Refining a nanobody against Immunity protein 22

The target is Immunity protein 22 from Planctomycetia, and the sequence shown may be a single domain of it. The binding site spans helices, strand and loops, mixing many acidic side chains with nonpolar patches.

Target sequence: MREEGWVSLWLGTAPDADALNEYIGLSYDDNGELIASSFMLDFSLLYWDEDFREADHLETACQSVAEVLSGFSYDSRLIEQYQQQLGRTLPAEVNAVVLLYNYRHQPTAVPQTSGDVRLEFVGTAELY

Starting nanobody (VHH) binder: QVQLVESGGALVQPGGSLRLSCAASGFTGGIKGVRWYRQAPGKEREWVAGIGYYLGSTSYEDSVEGRFTISRDDARNTVYLQMNSLKPEDTAVYYCAARAPYGGDVSKYYWGQGTQVTVSS

Predicted starting complex, target first:
């Protein structure tokens, strides 16, 4: 749900940046209508291309929360908030990061992802 | 086409200071952030510091926080790592990596060649 000042974070793995982009990317048909991404379908998301979002594919997987979140737009606040929630070290290595800004995700069920991209919703944070 | 060039690595005594530079060129889609990494002989590459380009927020690995400062100069398209109170454990090749759009909504990191820092007693 859109909620100003909030952020939602997904972490996981993808084989490469192209796979991650295909999983999360927004596209439009010949009539200009949005074609929902697999990410939107798997997590029952409603967001648009004008919504602020960021995503990375890391060449080398890591487990450090500070490393994973370094370099994003609100990185010092993100690191502060998610270290409190997750600790300094993730339970498994990740190489894919997706942030939706001004969006407070409300998970209803554990989604089942198919294919090579595997993301988990790890929580929300209030940035301001 | 895209290029990152590190400079400023040198031999210094413990307690000394160095300033590393990372000059970027060819990033037509813009840079979203820069990280510094280092790799000591026989060890894995480790993250040191990062800066986000949206708000200029900075972050640091625990062992360098308070001693190292990352900053940027937009006019020169350059990121710096100011390293103070250097220790022998800081000896490594230092790399910058720029986070930039790859395709669609996804970014990835592009790497420089590295610059050698040696802290020798």
């Amino acid at each position: 749900m859109r909620e100003e000042g909030w952020v939602s974070l997904w972490l996981g793995t993808a084989p490469d940046a192209d796979a991650l982009n295909e999983y999360i990317g927004l596209s439009y048909d010949d009539n200009g209508e949005l074609i929902a991404s697999s990410f939107m379908l798997d997590f029952s998301l409603l967001y648009w291309d004008e919504d602020f979002r960021e995503a990375d594919h890391l060449e080398t997987a890591c487990q450090s929360v500070a490393e994973v979140l370094s370099g994003f737009s609100y990185d010092s606040r993100l690191i502060e908030q998610y270290q409190q929630q997750l600790g300094r070290t993730l339970p498994a290595e990740v190489n894919a990061v997706v942030l939706l800004y001004n969006y407070r995700h409300q998970p209803t069920a554990v989604p089942q992802t198919s294919g090579d991209v595997r993301l988990e919703f790890v929580g929300t944070a209030e940035l301001y | 086409q895209v290029q990152l060039v590190e400079s400023g690595g040198a031999l210094v005594q413990p307690g000394g200071s160095l300033r590393l530079s990372c000059a970027a060129s060819g990033f037509t889609g813009g840079i979203k952030g820069v990280r510094w990494y280092r790799q000591a002989p026989g060890k894995e590459r480790e993250w040191v510091a990062g800066i986000g380009y949206y708000l200029g927020s900075t972050s640091y690995e625990d062992s360098v926080e308070g001693r190292f400062t990352i900053s940027r100069d937009d006019a020169r398209n350059t990121v710096y790592l100011q390293m103070n109170s250097l220790k022998p454990e800081d000896t490594a090749v230092y790399y910058c990596a720029a986070r930039a759009p790859y395709g669609g909504d996804v970014s990835k990191y592009y790497w420089g060649q590295g610059t050698q820092v040696t802290v020798s007693s």

All structures and outcomes here come from computation, not from experiment. Residues are numbered sequentially along each chain, without an antibody numbering scheme. Each candidate is made from the incumbent, the best design so far, and compared with it.

1. Q: The binder's Y54, in CDR2, rests against target S73 and Y74. Is a swap of Y to M at position 54 predicted to give the better binder? A: No, it is predicted worse, and the starting design stays. The candidate cannot be placed reliably on the target, so its contacts are unknown. A flexible methionine may be a poor substitute for the flat ring.

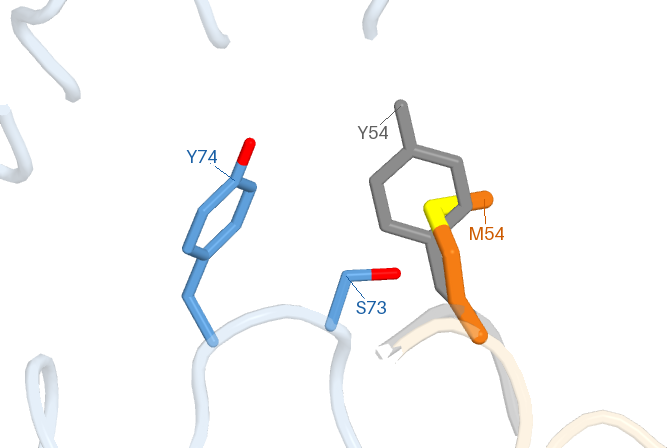
Y to M at position 54 beside target S73 and Y74, with the old side chain gray, the new one orange and target residues blue. Only one of the repeated predictions is pictured each time, with dashes for its possible hydrogen bonds; only those that persist from model to model count as bonds in the text.

2. Q: Next door, the binder's L55 lies against target Y74. What is the verdict on L to E at position 55: tighter, looser or the same? A: Tighter, by prediction, and this candidate becomes the incumbent. Glutamate still leans on target Y74, while binder S57 gains a hydrogen bond to the backbone of target D75. The benefit may come partly from how the surrounding loop settles.

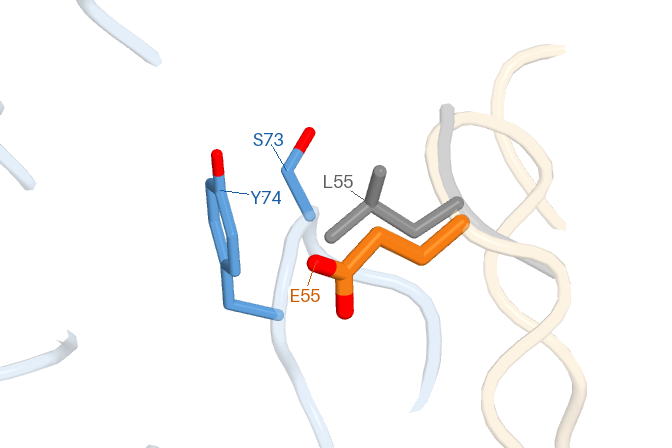
L to E at position 55, with target S73 and Y74.

3. Q: In CDR3, the binder's S107 pairs backbone to backbone with target A55 and H57. Will S to N at position 107 let the binder engage more strongly? A: Yes, it is expected to, and the swap is kept. Asparagine preserves the pairing and adds a hydrogen bond to the backbone of target A55, probably securing CDR3 along the strand.

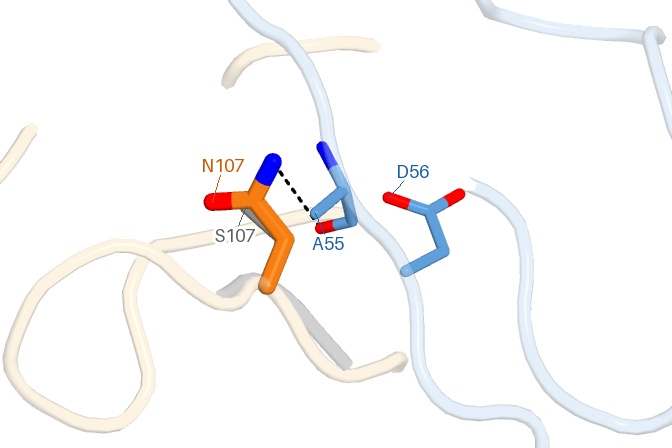
S to N at position 107, with target A55 and D56.

4. Q: The binder's D105, in CDR3, forms a salt bridge with target R53, and its backbone bonds to target N21. How does D to Y at position 105 alter recognition? A: Predicted recognition is about unchanged, so the incumbent stays. Tyrosine keeps the backbone bond, lies against target I24, G25, L26 and R53, and bonds to the L26 backbone. These gains may simply offset the lost salt bridge.

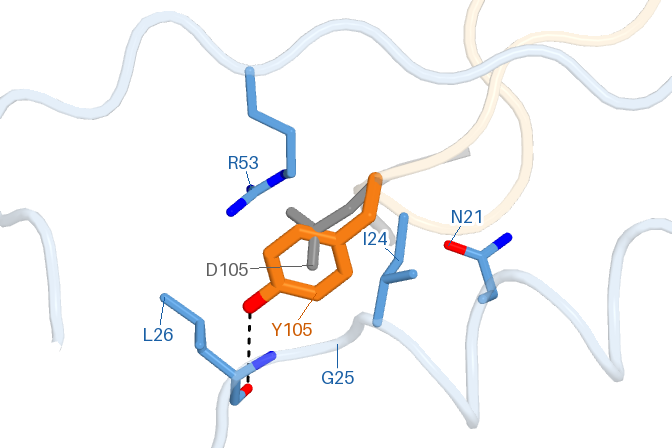
D to Y at position 105, with target N21, I24, G25, L26 and R53.

5. Q: Phenylalanine can also replace the aspartate paired with target R53. Is D to F at position 105 predicted to make the better binder? A: No, it is predicted comparable and is not kept. The backbone bond to target N21 survives, and the ring rests on R53. The salt bridge appears replaceable by other contact with that arginine.

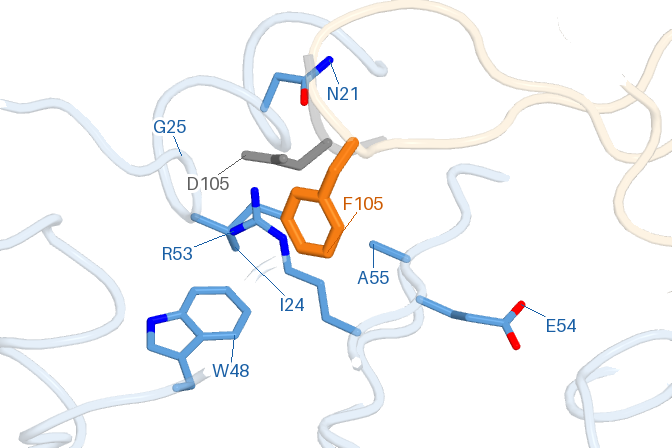
D to F at position 105, with target residues including N21, I24 and R53.

6. Q: The binder's V106, in CDR3, nestles among A17, L20, N21 and I24 on a target helix. Does V to I at position 106 make binding tighter, looser or the same? A: Looser, in the prediction, so valine stays. Isoleucine keeps those neighbours and reaches target A55, but binder R35 loses its packing against target S70. The extra bulk may shift the binder in an already snug spot.

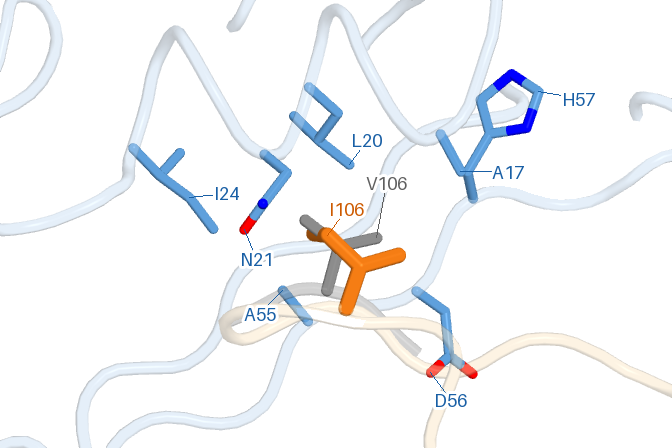
V to I at position 106, with target residues including A17, L20, I24 and A55.

7. Q: Binder V106 meets that helix while binder N107 bonds to the strand at target A55 and H57. Will V to H at position 106 with N to I at position 107 strengthen engagement? A: No, predicted engagement is far weaker, and both swaps are dropped. No dependable bound arrangement emerges. Histidine may crowd the helix, and isoleucine lacks a hydrogen-bonding side chain, but their effects cannot be separated.

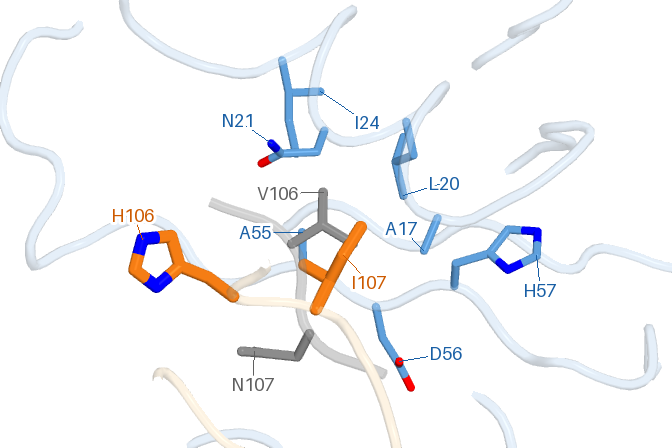
V to H at position 106 and N to I at position 107, with target residues including L20, N21, A55 and H57.

8. Q: In CDR3, binder R99 forms salt bridges with target E54 and D56, touches F72 and bonds to the G71 backbone. Binder Y109 bonds to target D56 and rests on L58. How do R to V at position 99 and Y to F at position 109 alter recognition? A: Predicted recognition worsens greatly, and the incumbent stands. Valine only grazes target D56, while phenylalanine lies against target H57 and L58. Together the swaps strip polar partners from an acidic patch, a likely cause.

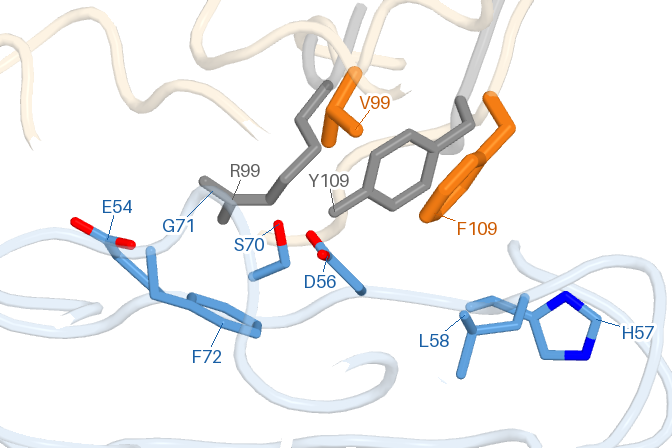
R to V at position 99 and Y to F at position 109, with target residues including E54, D56, L58 and F72.

9. Q: In CDR2, binder G50 just brushes target S70 and D75, and binder S59 hydrogen-bonds to both. Are G to N at position 50 and S to Y at position 59 predicted to improve the binder? A: No, the pair is predicted worse and is discarded. Asparagine meets target S70 and tyrosine reaches target A66 and I79, but the serine's bonds vanish. Contacts also shift elsewhere, suggesting that the added bulk reseats the binder.

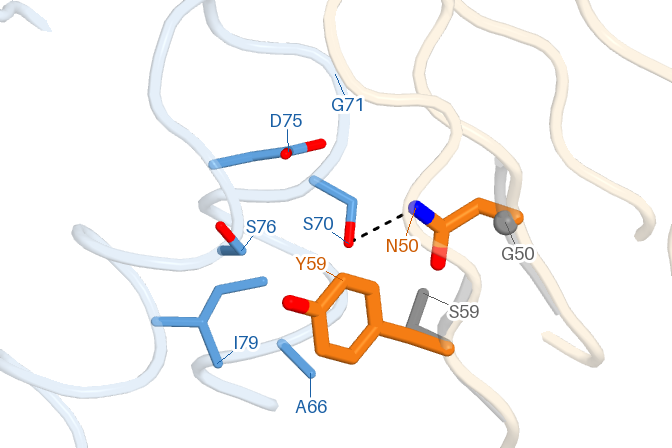
G to N at position 50 and S to Y at position 59 near target A66, S70, D75 and I79, with the old binder laid onto the new pose.

10. Q: Binder S59 offers its hydroxyl to target S70 and D75. What is the verdict on S to G at position 59 alone? A: Predicted binding is far looser, so serine stays. Glycine scarcely reaches target I79, and binder Y37 and W47 lose contacts with target E67 and S70, respectively. The small polar side chain seems to steady this part of the interface.

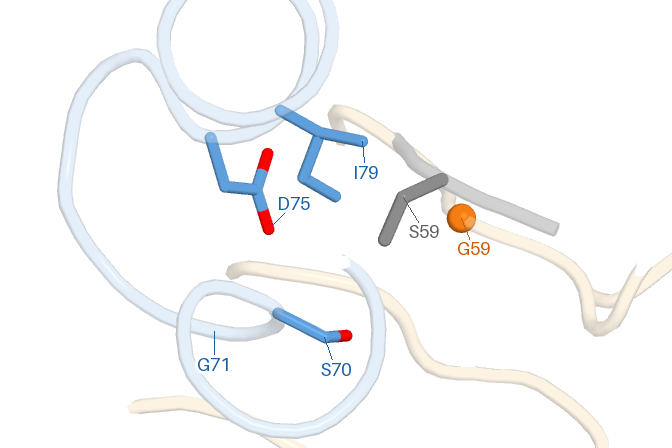
S to G at position 59, with target S70, G71, D75 and I79.

11. Q: Binder R99 spans target E54, D56, G71 and F72. Will R to N at position 99 let the binder engage more strongly? A: No, less strongly by prediction, and arginine remains. Asparagine hydrogen-bonds to target D56, but the salt bridges and the contacts with G71 and F72 go. Polarity alone probably cannot replace arginine's charge and reach.

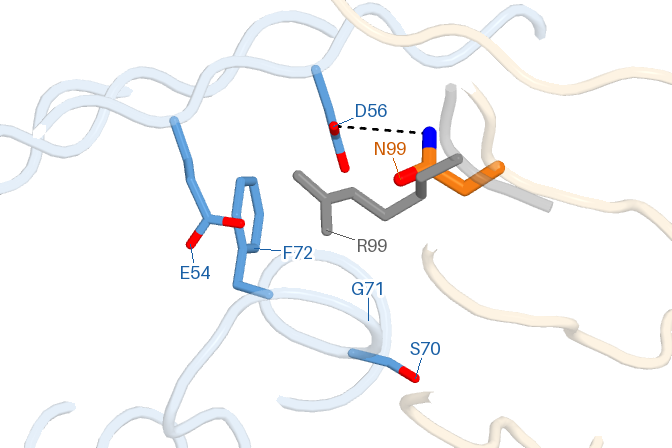
R to N at position 99, with target E54, D56, S70, G71 and F72.

12. Q: Binder E55 touches target Y74 and bonds to its backbone, while binder N107 bonds to target A55 and H57. How do E to R at position 55 and N to S at position 107 alter recognition? A: Computed recognition worsens, and neither is kept. Arginine hydrogen-bonds to target Y74, while serine keeps the strand pairing but lacks the extra bond to target A55. Undoing the earlier gain at 107 plausibly contributes, leaving arginine's own effect uncertain.

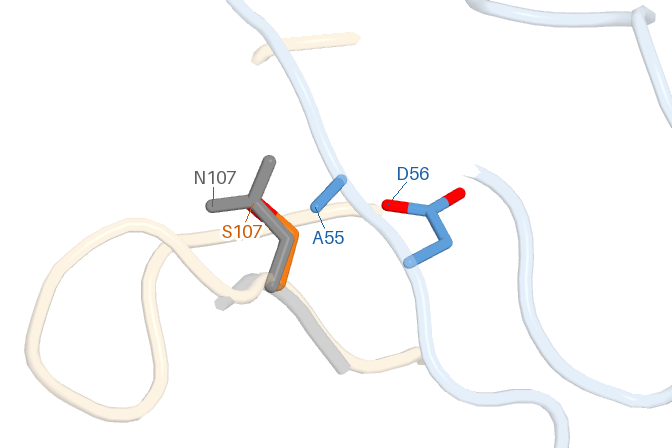
N to S at position 107, with target A55 and D56.

13. Q: The backbone of binder G103, in CDR3, bonds to target N21. Is G to H at position 103 predicted to give the better binder? A: No, it is predicted comparable, and glycine stays. Histidine bonds to target D18 instead, in what looks like an even trade.

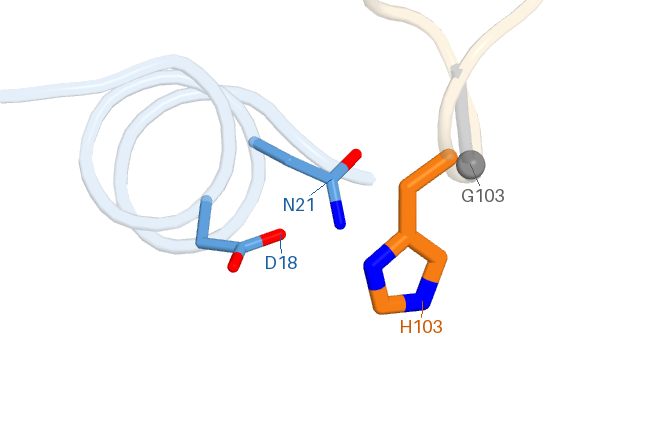
G to H at position 103, with target D18 and N21.

14. Q: Binder R99 pairs with target E54 and D56, and binder D105 with target R53. Is binding tighter, looser or the same with R to N at position 99 and D to V at position 105? A: It is modelled as looser, so the incumbent holds. Asparagine bonds to target D56, while valine touches target I24 and R53 and keeps the backbone bond to N21. The swap at 99 is unfavorable alone, making it the likelier cause.

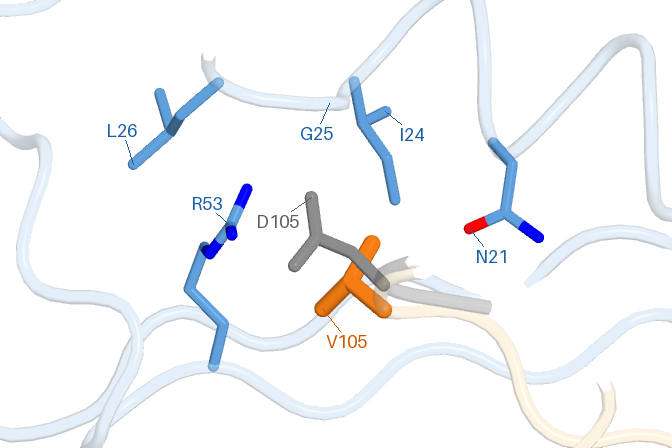
D to V at position 105, with target N21, I24, G25, L26 and R53.

15. Q: In CDR2, binder G52 hardly reaches target G71, F72 and D75, while binder S57 touches target Y74 and bonds to D75. Will G to N at position 52 with S to T at position 57 strengthen engagement? A: Yes, predicted engagement is stronger, giving a new incumbent. Asparagine fits against target G71 and D75 and bonds to D75 and the F72 backbone, while threonine retains a bond to D75. Filling the gap with an amide may help, though neither swap is tested alone.

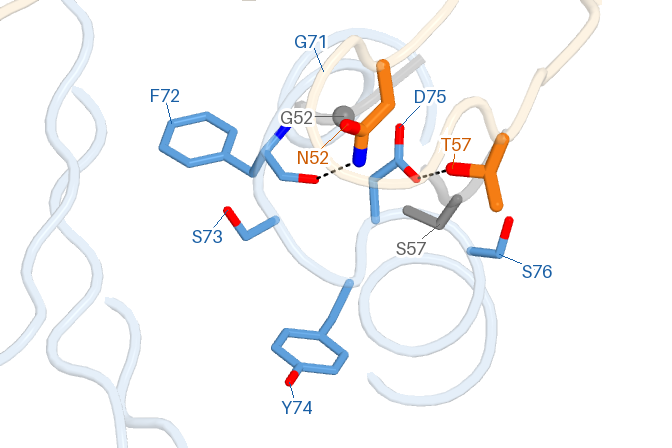
G to N at position 52 and S to T at position 57, with target G71 through S76.

16. Q: Binder G104, in CDR3, makes only glancing contact with target N21. How does G to P at position 104 alter recognition? A: Modelled recognition is essentially unchanged, and glycine is retained. Proline settles against target N21, but binder V106 loses touch with target A17, so the changes may cancel.

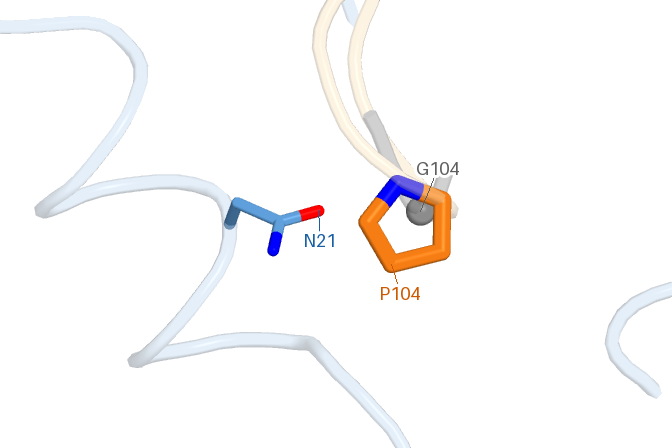
G to P at position 104, with target N21.

17. Q: In the incumbent, binder Y109 rests on target L58 and bonds to the backbone of target S70. Is Y to H at position 109 predicted to improve the binder? A: No, it is predicted comparable, and tyrosine stays. Histidine only skims target D56 and L58, and binder W111 loses its bond to target E59. The contacts do not explain why this costs so little.

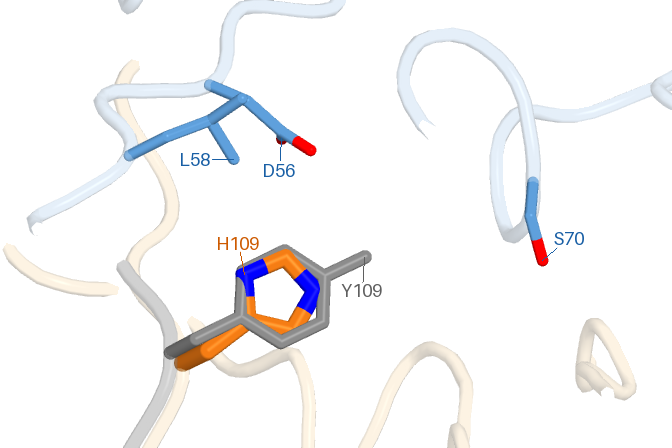
Y to H at position 109, with target D56, L58 and S70.

18. Q: Binder D105 now has backbone bonds to target N21 and A55 alongside its salt bridge to R53. What is the verdict on D to T at position 105? A: Predicted binding is tighter, and the swap is kept. Threonine retains the bond to target N21 and both hydrogen-bonds to R53 and nestles against it. Since the aromatic swaps only break even on an earlier incumbent, a compact side chain combining a hydroxyl with some packing may suit this spot.

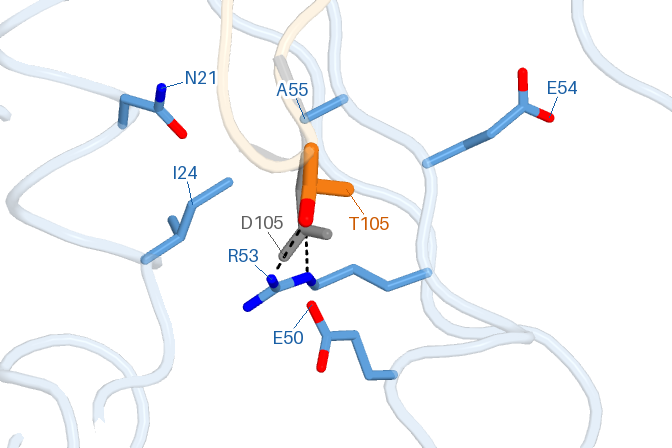
D to T at position 105, with target residues including N21, R53 and A55.

The best design carries G to N at position 52, L to E at 55, S to T at 57, D to T at 105 and S to N at 107. It is predicted to bind far better than the start, with a confidently modelled interface.

Final binder: QVQLVESGGALVQPGGSLRLSCAASGFTGGIKGVRWYRQAPGKEREWVAGINYYEGTTSYEDSVEGRFTISRDDARNTVYLQMNSLKPEDTAVYYCAARAPYGGTVNKYYWGQGTQVTVSS

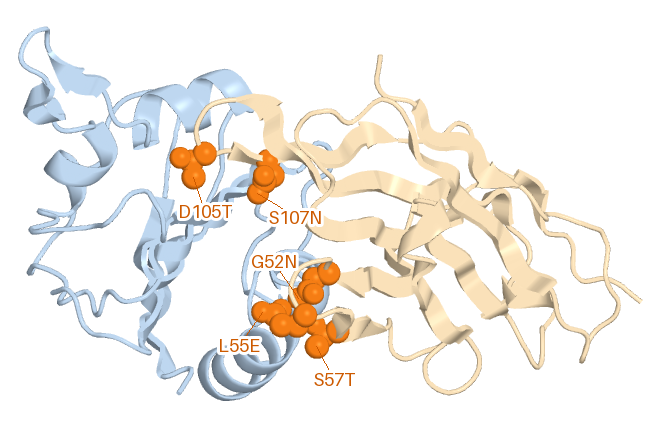
The whole final complex, with the target pale blue, the binder pale orange and side chains that differ from the start as orange spheres.

In CDR3, the predictions favor a long, positive arginine at binder position 99, facing target E54 and D56. They also favor threonine at 105 beside target R53, a compact valine at 106 against the helix, and asparagine at 107 along the strand. The swaps tried singly at binder positions 103, 104 and 109 make little difference.

In CDR2, they favor tyrosine at 54 and glutamate at 55 against the target loop around S73, and a small hydroxyl at 59 for target S70. Asparagine at 52 and threonine at 57 are favored as a pair around target D75. Binder R35, Y37 and W47 gather around target E67, and binder D62, Y102 and W111 meet target R88, D18 and E59, respectively, though no candidate tests these positions.

The predictions argue against removing the charge at binder position 99, enlarging 106, or giving up the ring at 54 or the serine at 59. Extra bulk alone brings no computed gain, and this target appears to prefer modest polar side chains that add hydrogen bonds while leaving those anchors in place.